# Design review: a minibinder against an Enterobacterales phage protein

The target was a phage protein from Enterobacterales, and the sequence used may represent a single domain of it.

Target sequence: MTPIQFIEKNVISELVKQGFDNTVARISADRAVDHYRRSASASAKGKMFDDCLCIAKAWAKKYQKNKVLM

The starting design was a minibinder of 79 residues: NNPPPPAPDEEYAILMRQVIRALREQGLSKKDIEFVREIFRKREVRAIGRLFMFFWENPEPSREALLRKLKDIRKFLAQ

Predicted structure:
């Protein structure tokens, strides 16, 4: 399992557990993957999943409230 | 029509066994092994993510790297 696969699966699963729609969770996880791809710092890798989940949750709150932004 | 995403339980079990094997190989304590089991039992996803990324970058970590990582995770979970 690659880091991108891990982020996708676990971010989606956590957002669905928190009550977000599956489509919202998938699109929000894509934003977290975008963040992962932009990250170049090895020193940030210890918190990388935390940061990705935080970013995805912020996007999911926006998308769930306003589906037009999706 | 999308199959539901597989529960992470199978991947978690594989990762947990990899982590515990590394702890045993490097002679870490039974308390450290039990701490890792507790992380997975509780589904502490942020601690699990830290372990995943660590082992992705360090598949055969030294004893000192393991001790430092577990100390960091204990500190994180105590917040």
């Amino acid at each position: 399992m690659t880091p991108i696969q891990f982020i996708e699966k676990n971010v989606i699963s956590e957002l669905v557990k928190q009550g977000f729609d599956n489509t919202v969770a998938r699109i929000s996880a894509d934003r977290a993957v975008d963040h992962y791809r932009r990250s170049a710092s090895a020193s940030a890798k210890g918190k990388m999943f935390d940061d990705c989940l935080c970013i995805a949750k912020a996007w999911a709150k926006k998308y769930q409230k306003n589906k037009v932004l999706m | 029509n999308n199959p539901p995403p597989p529960a992470p339980d199978e991947e978690y079990a594989i990762l947990m066994r990899q982590v515990i094997r590394a702890l045993r190989e490097q002679g870490l304590s039974k308390k450290d092994i039990e701490f890792v089991r507790e992380i997975f039992r509780k589904r502490e996803v942020r601690a699990i993510g830290r372990l995943f990324m660590f082992f992705w970058e360090n598949p055969e970590p030294s004893r000192e790297a393991l001790l430092r990582k577990l100390k960091d995770i204990r500190k994180f979970l105590a917040q």

The site centred on the target's N-terminal end, where M1 and T2 in a loop led into a helix bearing P3, F6 and I7. Around this largely nonpolar patch lay the polar target residues K9, N10 and E14, and a second stretch that included K45, G46, F49 and D50.

The starting binder covered the patch with F52, M53 and W56 of its third helix. On the same helix, V45 rested against target E14 and F49, while R50 and E57 formed salt bridges with target D50 and K45, respectively. From the first helix, E11 and Y12 reached target K9 and N10.

All structures and binding changes described here came from computation, and none was measured. Each round tested a variant of the best design so far, called the incumbent, and every substitution was in the binder.

## Round 1: F to L at position 52

In silico, the affinity of the variant with F to L at position 52 fell far below that of the incumbent. From the third helix, F52 had lain against target M1, T2, P3 and F6. With leucine, the binder could not be placed reliably on the target. Leucine is hydrophobic but smaller and without a flat ring, which suggested that hydrophobicity alone was insufficient here. The starting design remained the incumbent.

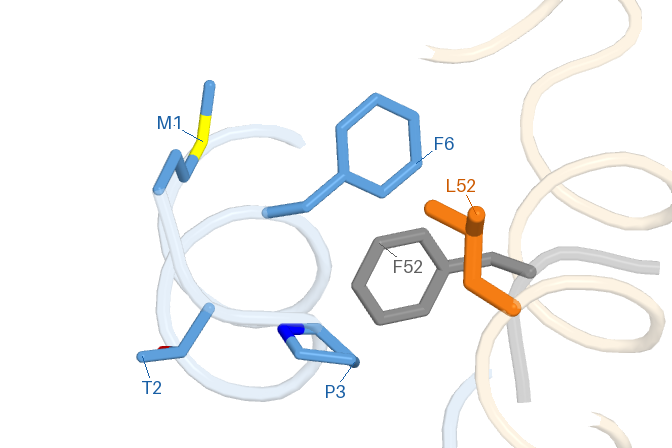
F to L at position 52, with the old side chain in gray, the new one in orange, and target M1, T2, P3 and F6 in blue. Throughout, dashed lines are the polar contacts of just the one model drawn; only those that persist from model to model count as bonds in the text.

## Round 2: I to E at position 48

Against the target, the variant with I to E at position 48 was predicted to perform far worse than the incumbent. I48, on the third helix, had only grazed target F6, yet the glutamate variant had no dependable bound arrangement. A charge beside that nonpolar ring may have been costly to strip of water, or the binder's own packing may have suffered. The substitution was dropped.

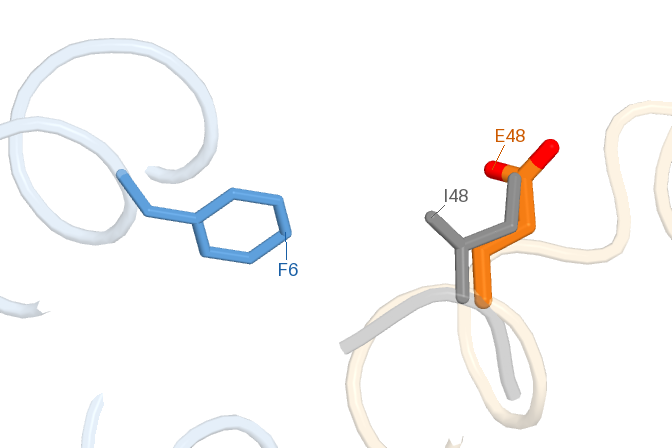
I to E at position 48 beside target F6, with the variant laid onto the earlier design's pose.

## Round 3: F to W at position 52

F to W at position 52 greatly weakened predicted binding. Phenylalanine's fit against target M1, T2, P3 and F6 gave way to an uncertain complex. Tryptophan is aromatic but bulkier, so together with leucine it implied that size and shape both mattered. F52 stayed.

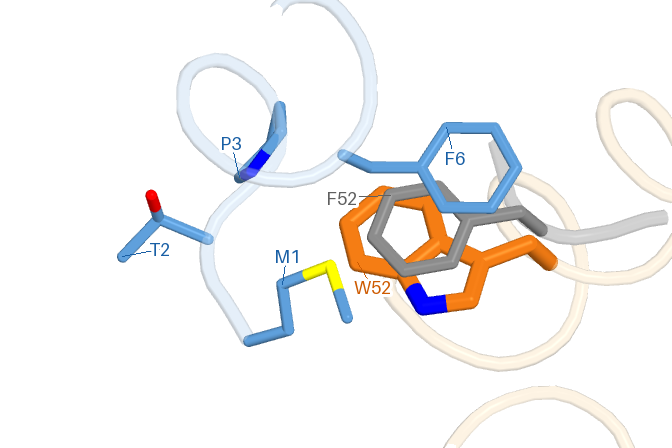
F to W at position 52, shown with target M1, T2, P3 and F6.

## Round 4: F to K at position 52

Modelled binding under F to K at position 52 was severely impaired. No trustworthy placement emerged to replace the ring's contacts with the target's N-terminal patch. A flexible, charged lysine was presumably a poor stand-in for a rigid nonpolar ring against target P3 and F6. The incumbent was unchanged.

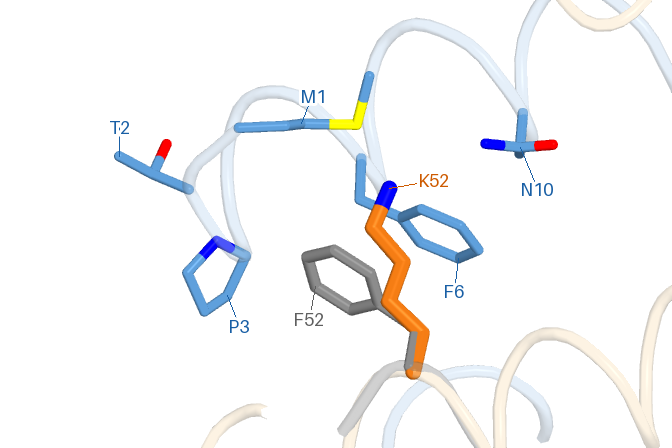
F to K at position 52 near target M1, T2, P3, F6 and N10, with the variant laid onto the earlier design's pose.

## Round 5: K to R at position 69

With K to R at position 69, computed affinity improved over the incumbent. This position on the fourth helix made only glancing contact with target loop residue G46, both before and after, so the contacts did not explain the gain. Arginine keeps the positive charge and offers more hydrogen-bond donors, which could suit the exposed backbone of a glycine. R69 was carried forward.

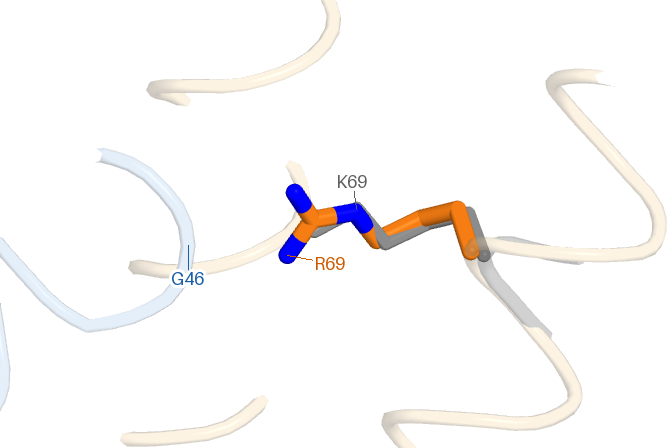
K to R at position 69, shown with target G46.

## Round 6: P to L at position 4

The variant with P to L at position 4 was predicted to perform on par with the incumbent. P4, in the binder's N-terminal loop, had no lasting contact with the target, whereas leucine settled against target V16 and N22. Packing outside the main site, from a probably mobile tail, appeared to be worth little. The substitution was not kept.

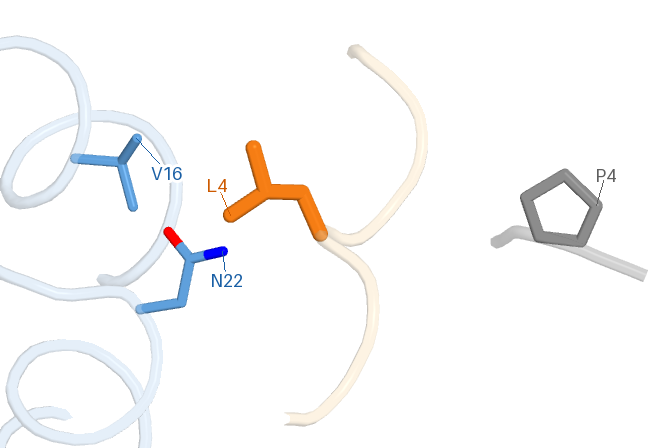
P to L at position 4 near target V16 and N22, with the old binder laid onto the new pose.

## Round 7: F to A at position 52

F to A at position 52 sharply weakened modelled binding. Alanine removed the ring that had spanned target M1, T2, P3 and F6, and the binder's position became uncertain. Smaller, larger and charged replacements had now all fared badly, suggesting that phenylalanine served as a closely fitted anchor. It was retained.

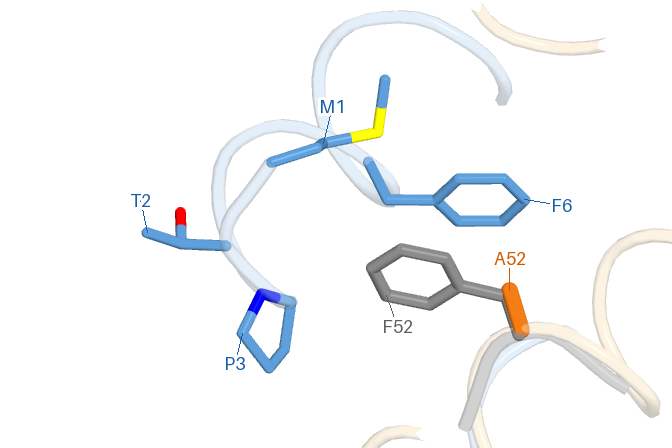
F to A at position 52, shown with target M1, T2, P3 and F6.

## Round 8: P to I at position 5

Predicted binding under P to I at position 5 was preserved. Neither residue held a steady contact with the target from this spot in the N-terminal loop, so the added hydrophobic surface apparently had no partner. The incumbent kept P5.

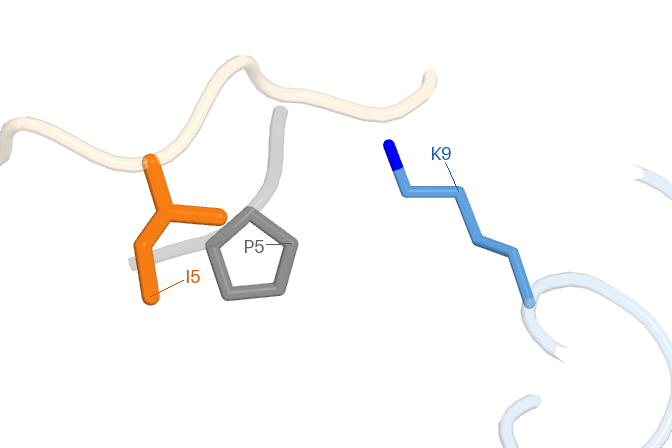
P to I at position 5, shown with target K9.

## Round 9: Y to I at position 12

In silico, affinity with Y to I at position 12 declined relative to the incumbent. Y12, on the first helix, had leaned on target N10 and hydrogen-bonded to it, while isoleucine only brushed target F6 and N10. The cost could have come from what was removed or from what was added, a branched nonpolar side chain beside a polar amide, and this round could not separate the two. Y12 stayed.

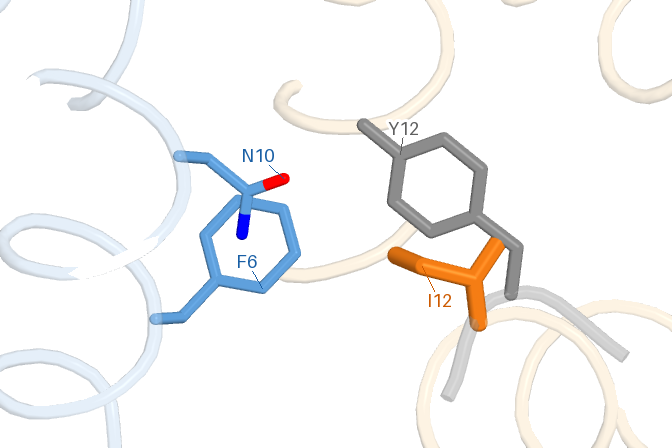
Y to I at position 12, shown with target F6 and N10.

## Round 10: R to K at position 50 and W to H at position 56

The variant combining R to K at position 50 with W to H at position 56 was predicted to perform far worse than the incumbent. On the third helix, R50 had touched target K47 and formed a salt bridge with D50, and W56 had covered target T2 and P3. The variant yielded no reliable complex.

Lysine lacks arginine's forked geometry for pairing with a carboxylate, and histidine offers less nonpolar surface than tryptophan. Either substitution, or both, could have caused the loss, and neither was kept.

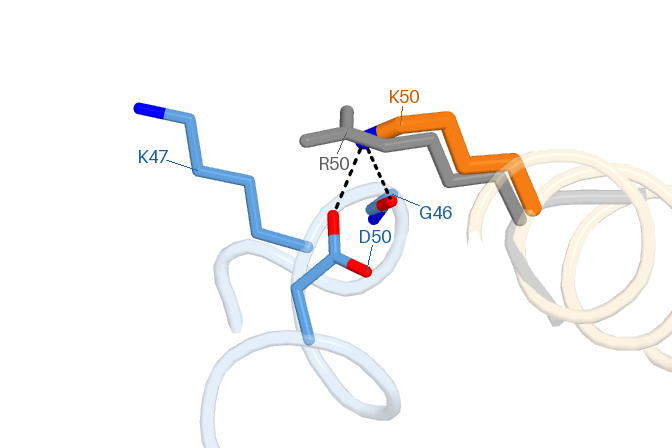
R to K at position 50, shown with target G46, K47 and D50.

## Round 11: M to F at position 53

M to F at position 53 strengthened predicted binding. Methionine, next to F52 on the third helix, had reached target P3 and I7. Phenylalanine kept those contacts and extended to target F6, Y36, M48 and F49. The ring probably filled a hydrophobic hollow that methionine had only partly occupied, bridging the target's N-terminal helix and residues much later in its chain. F53 joined R69 in the incumbent.

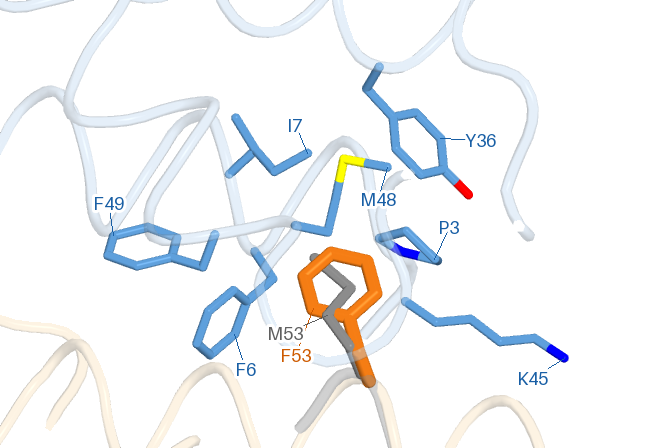
M to F at position 53, shown with target P3, F6, I7, Y36, K45, M48 and F49.

## Round 12: E to D at position 11 and R to V at position 46

Computed binding under E to D at position 11 and R to V at position 46 was improved. On the first helix, D11 retained glutamate's contact with target M1 and its salt bridge to K9. On the third, R46 had lain against target F49 and D50, whereas valine met only D50.

Elsewhere, binder D9 gained a salt bridge to target K9, and binder R50 came close to the like charge of target K47. Better pairing around K9 may have outweighed that repulsion, but neither substitution could be credited alone. Both were carried forward.

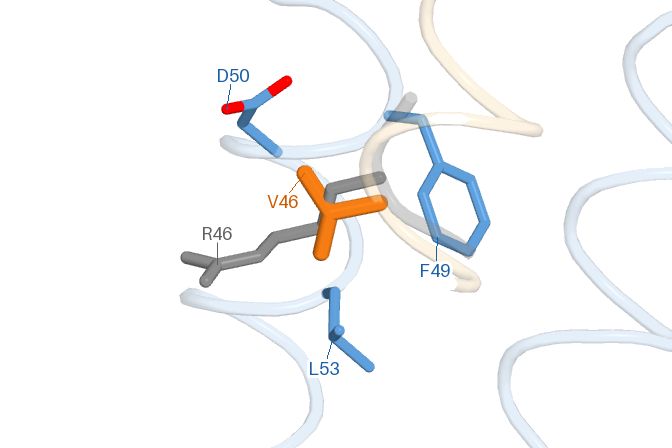
R to V at position 46, shown with target F49, D50 and L53.

## Round 13: F to H at position 76

With F to H at position 76, modelled affinity was on par with the incumbent. Either ring merely skimmed target D50 from the fourth helix, so this position seemed peripheral. Binder V46 lost its contact with D50 at no evident net cost. The incumbent kept F76.

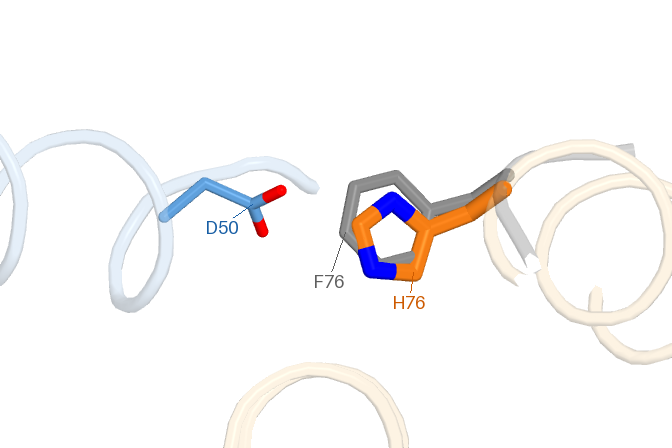
F to H at position 76, shown with target D50.

## Round 14: V to K at position 46 and F to Y at position 53

The variant with V to K at position 46 and F to Y at position 53 was predicted to perform worse than the incumbent. Lysine kept valine's contact with target D50 and added F49. Tyrosine still met target P3, I7 and M48, touched F6 and hydrogen-bonded to the backbone of P3, but it gave up Y36 and F49.

Binder R69 also lost the packing and backbone hydrogen bond it had by then made with target G46, while binder R50 no longer sat close to the charge of target K47. The hydroxyl may have drawn the ring out of its hollow and shifted the binder, although lysine's share could not be separated. Both substitutions were dropped.

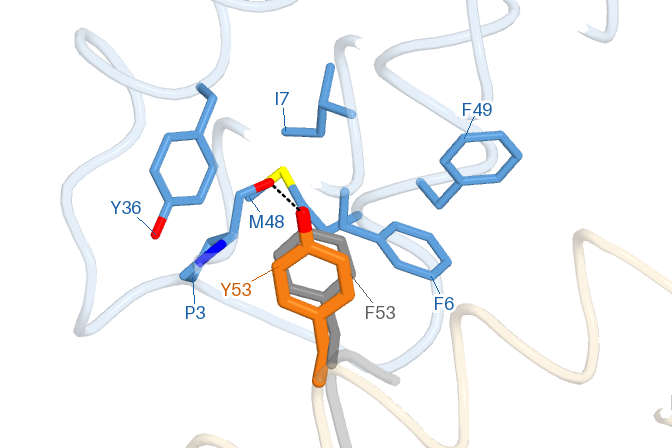
F to Y at position 53, shown with target P3, F6, I7, Y36, M48 and F49.

## Round 15: P to E at position 6

P to E at position 6 left predicted binding essentially unchanged. Proline had made no consistent contact from the N-terminal loop, and glutamate only just reached target K17. The charges were complementary, but such an exposed encounter probably offered little. P6 was retained.

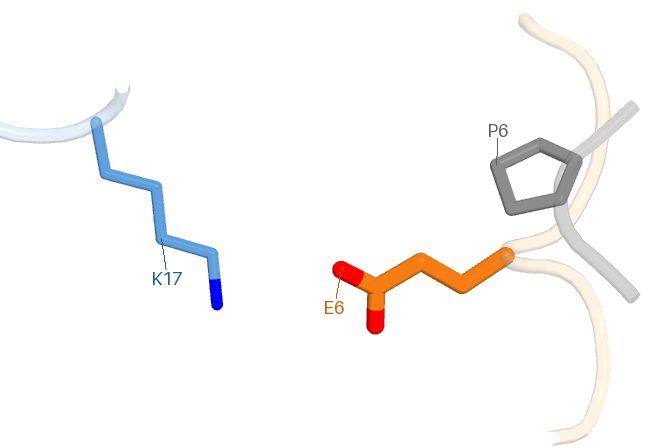
P to E at position 6, shown with target K17.

## Round 16: Y to N at position 12

Modelled binding under Y to N at position 12 was preserved. Asparagine gave up tyrosine's packing and hydrogen bond with target N10 and made no stable contact of its own. Those interactions therefore looked dispensable, and the decline in round 9 may have reflected isoleucine's shape or nonpolarity, though the incumbent had changed in between. With no gain, Y12 stayed.

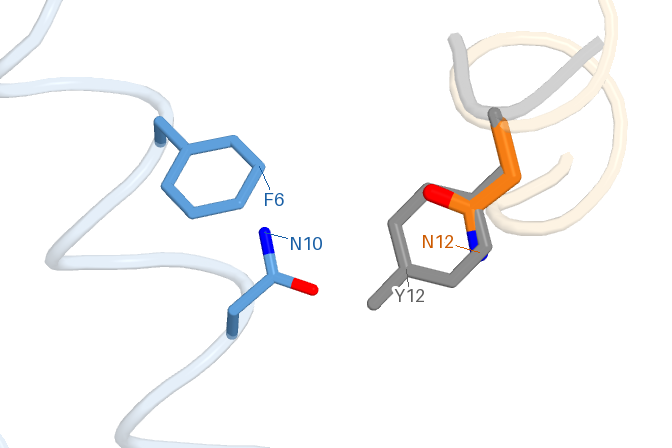
Y to N at position 12, shown with target F6 and N10.

## Round 17: W to I at position 56

In silico, affinity with W to I at position 56 was about level with the incumbent. Tryptophan had covered target T2 and P3, and isoleucine held on to P3 alone. A smaller hydrophobic residue thus seemed sufficient, although this did not settle whether the more polar histidine had contributed to the loss in round 10. W56 was kept.

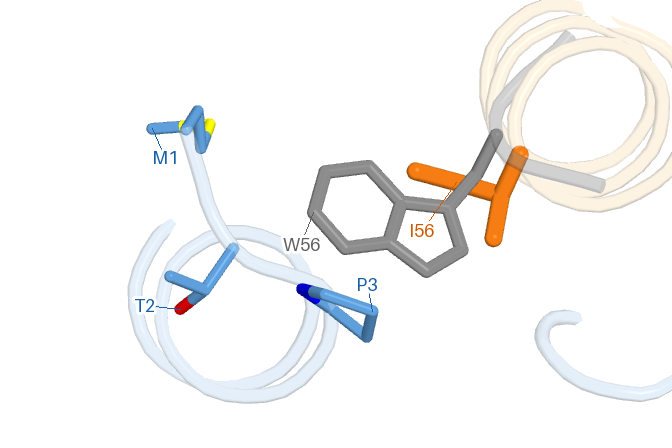
W to I at position 56, shown with target M1, T2 and P3.

## The resulting design

The best design was the incumbent established in round 12: NNPPPPAPDEDYAILMRQVIRALREQGLSKKDIEFVREIFRKREVVAIGRLFFFFWENPEPSREALLRRLKDIRKFLAQ

It carried E to D at position 11, R to V at position 46, M to F at position 53 and K to R at position 69. Its predicted binding was far better than that of the starting design, and its interface was modelled with confidence.

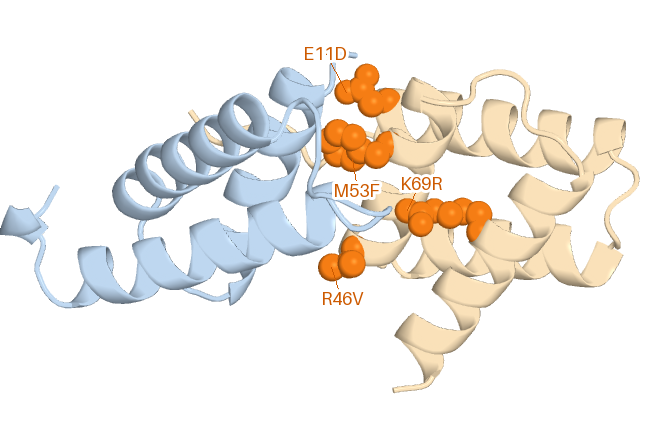
The whole final complex, with the target in pale blue, the binder in pale orange and the side chains that differ from the start as orange spheres.

## What the target wanted from a binder

The predictions favored adjacent phenylalanines on the binder's third helix: F52 against target M1, T2, P3 and F6, and F53 among target P3, I7, Y36, M48 and F49. Nonpolar neighbours supported them, with I48 beside target F6 and either tryptophan or isoleucine at position 56 over target P3. Binder V45 also packed at the interface but was never varied.

Around that core, the favored design set acidic D9 and D11 against target K9, and V46 and R50 against target D50, though none of these was tested alone. Arginine was preferred to lysine at position 69, near the backbone of target G46. Position 12 accepted tyrosine or asparagine.

The predictions argued against replacing F52, placing an acid at position 48 or using isoleucine at position 12. They also disfavored lysine at 50 combined with histidine at 56, and lysine at 46 combined with tyrosine at 53. Substitutions at positions 4, 5, 6 and 76 made little computed difference, so a close fit on the nonpolar patch appeared to matter more than extra contacts from the binder's ends.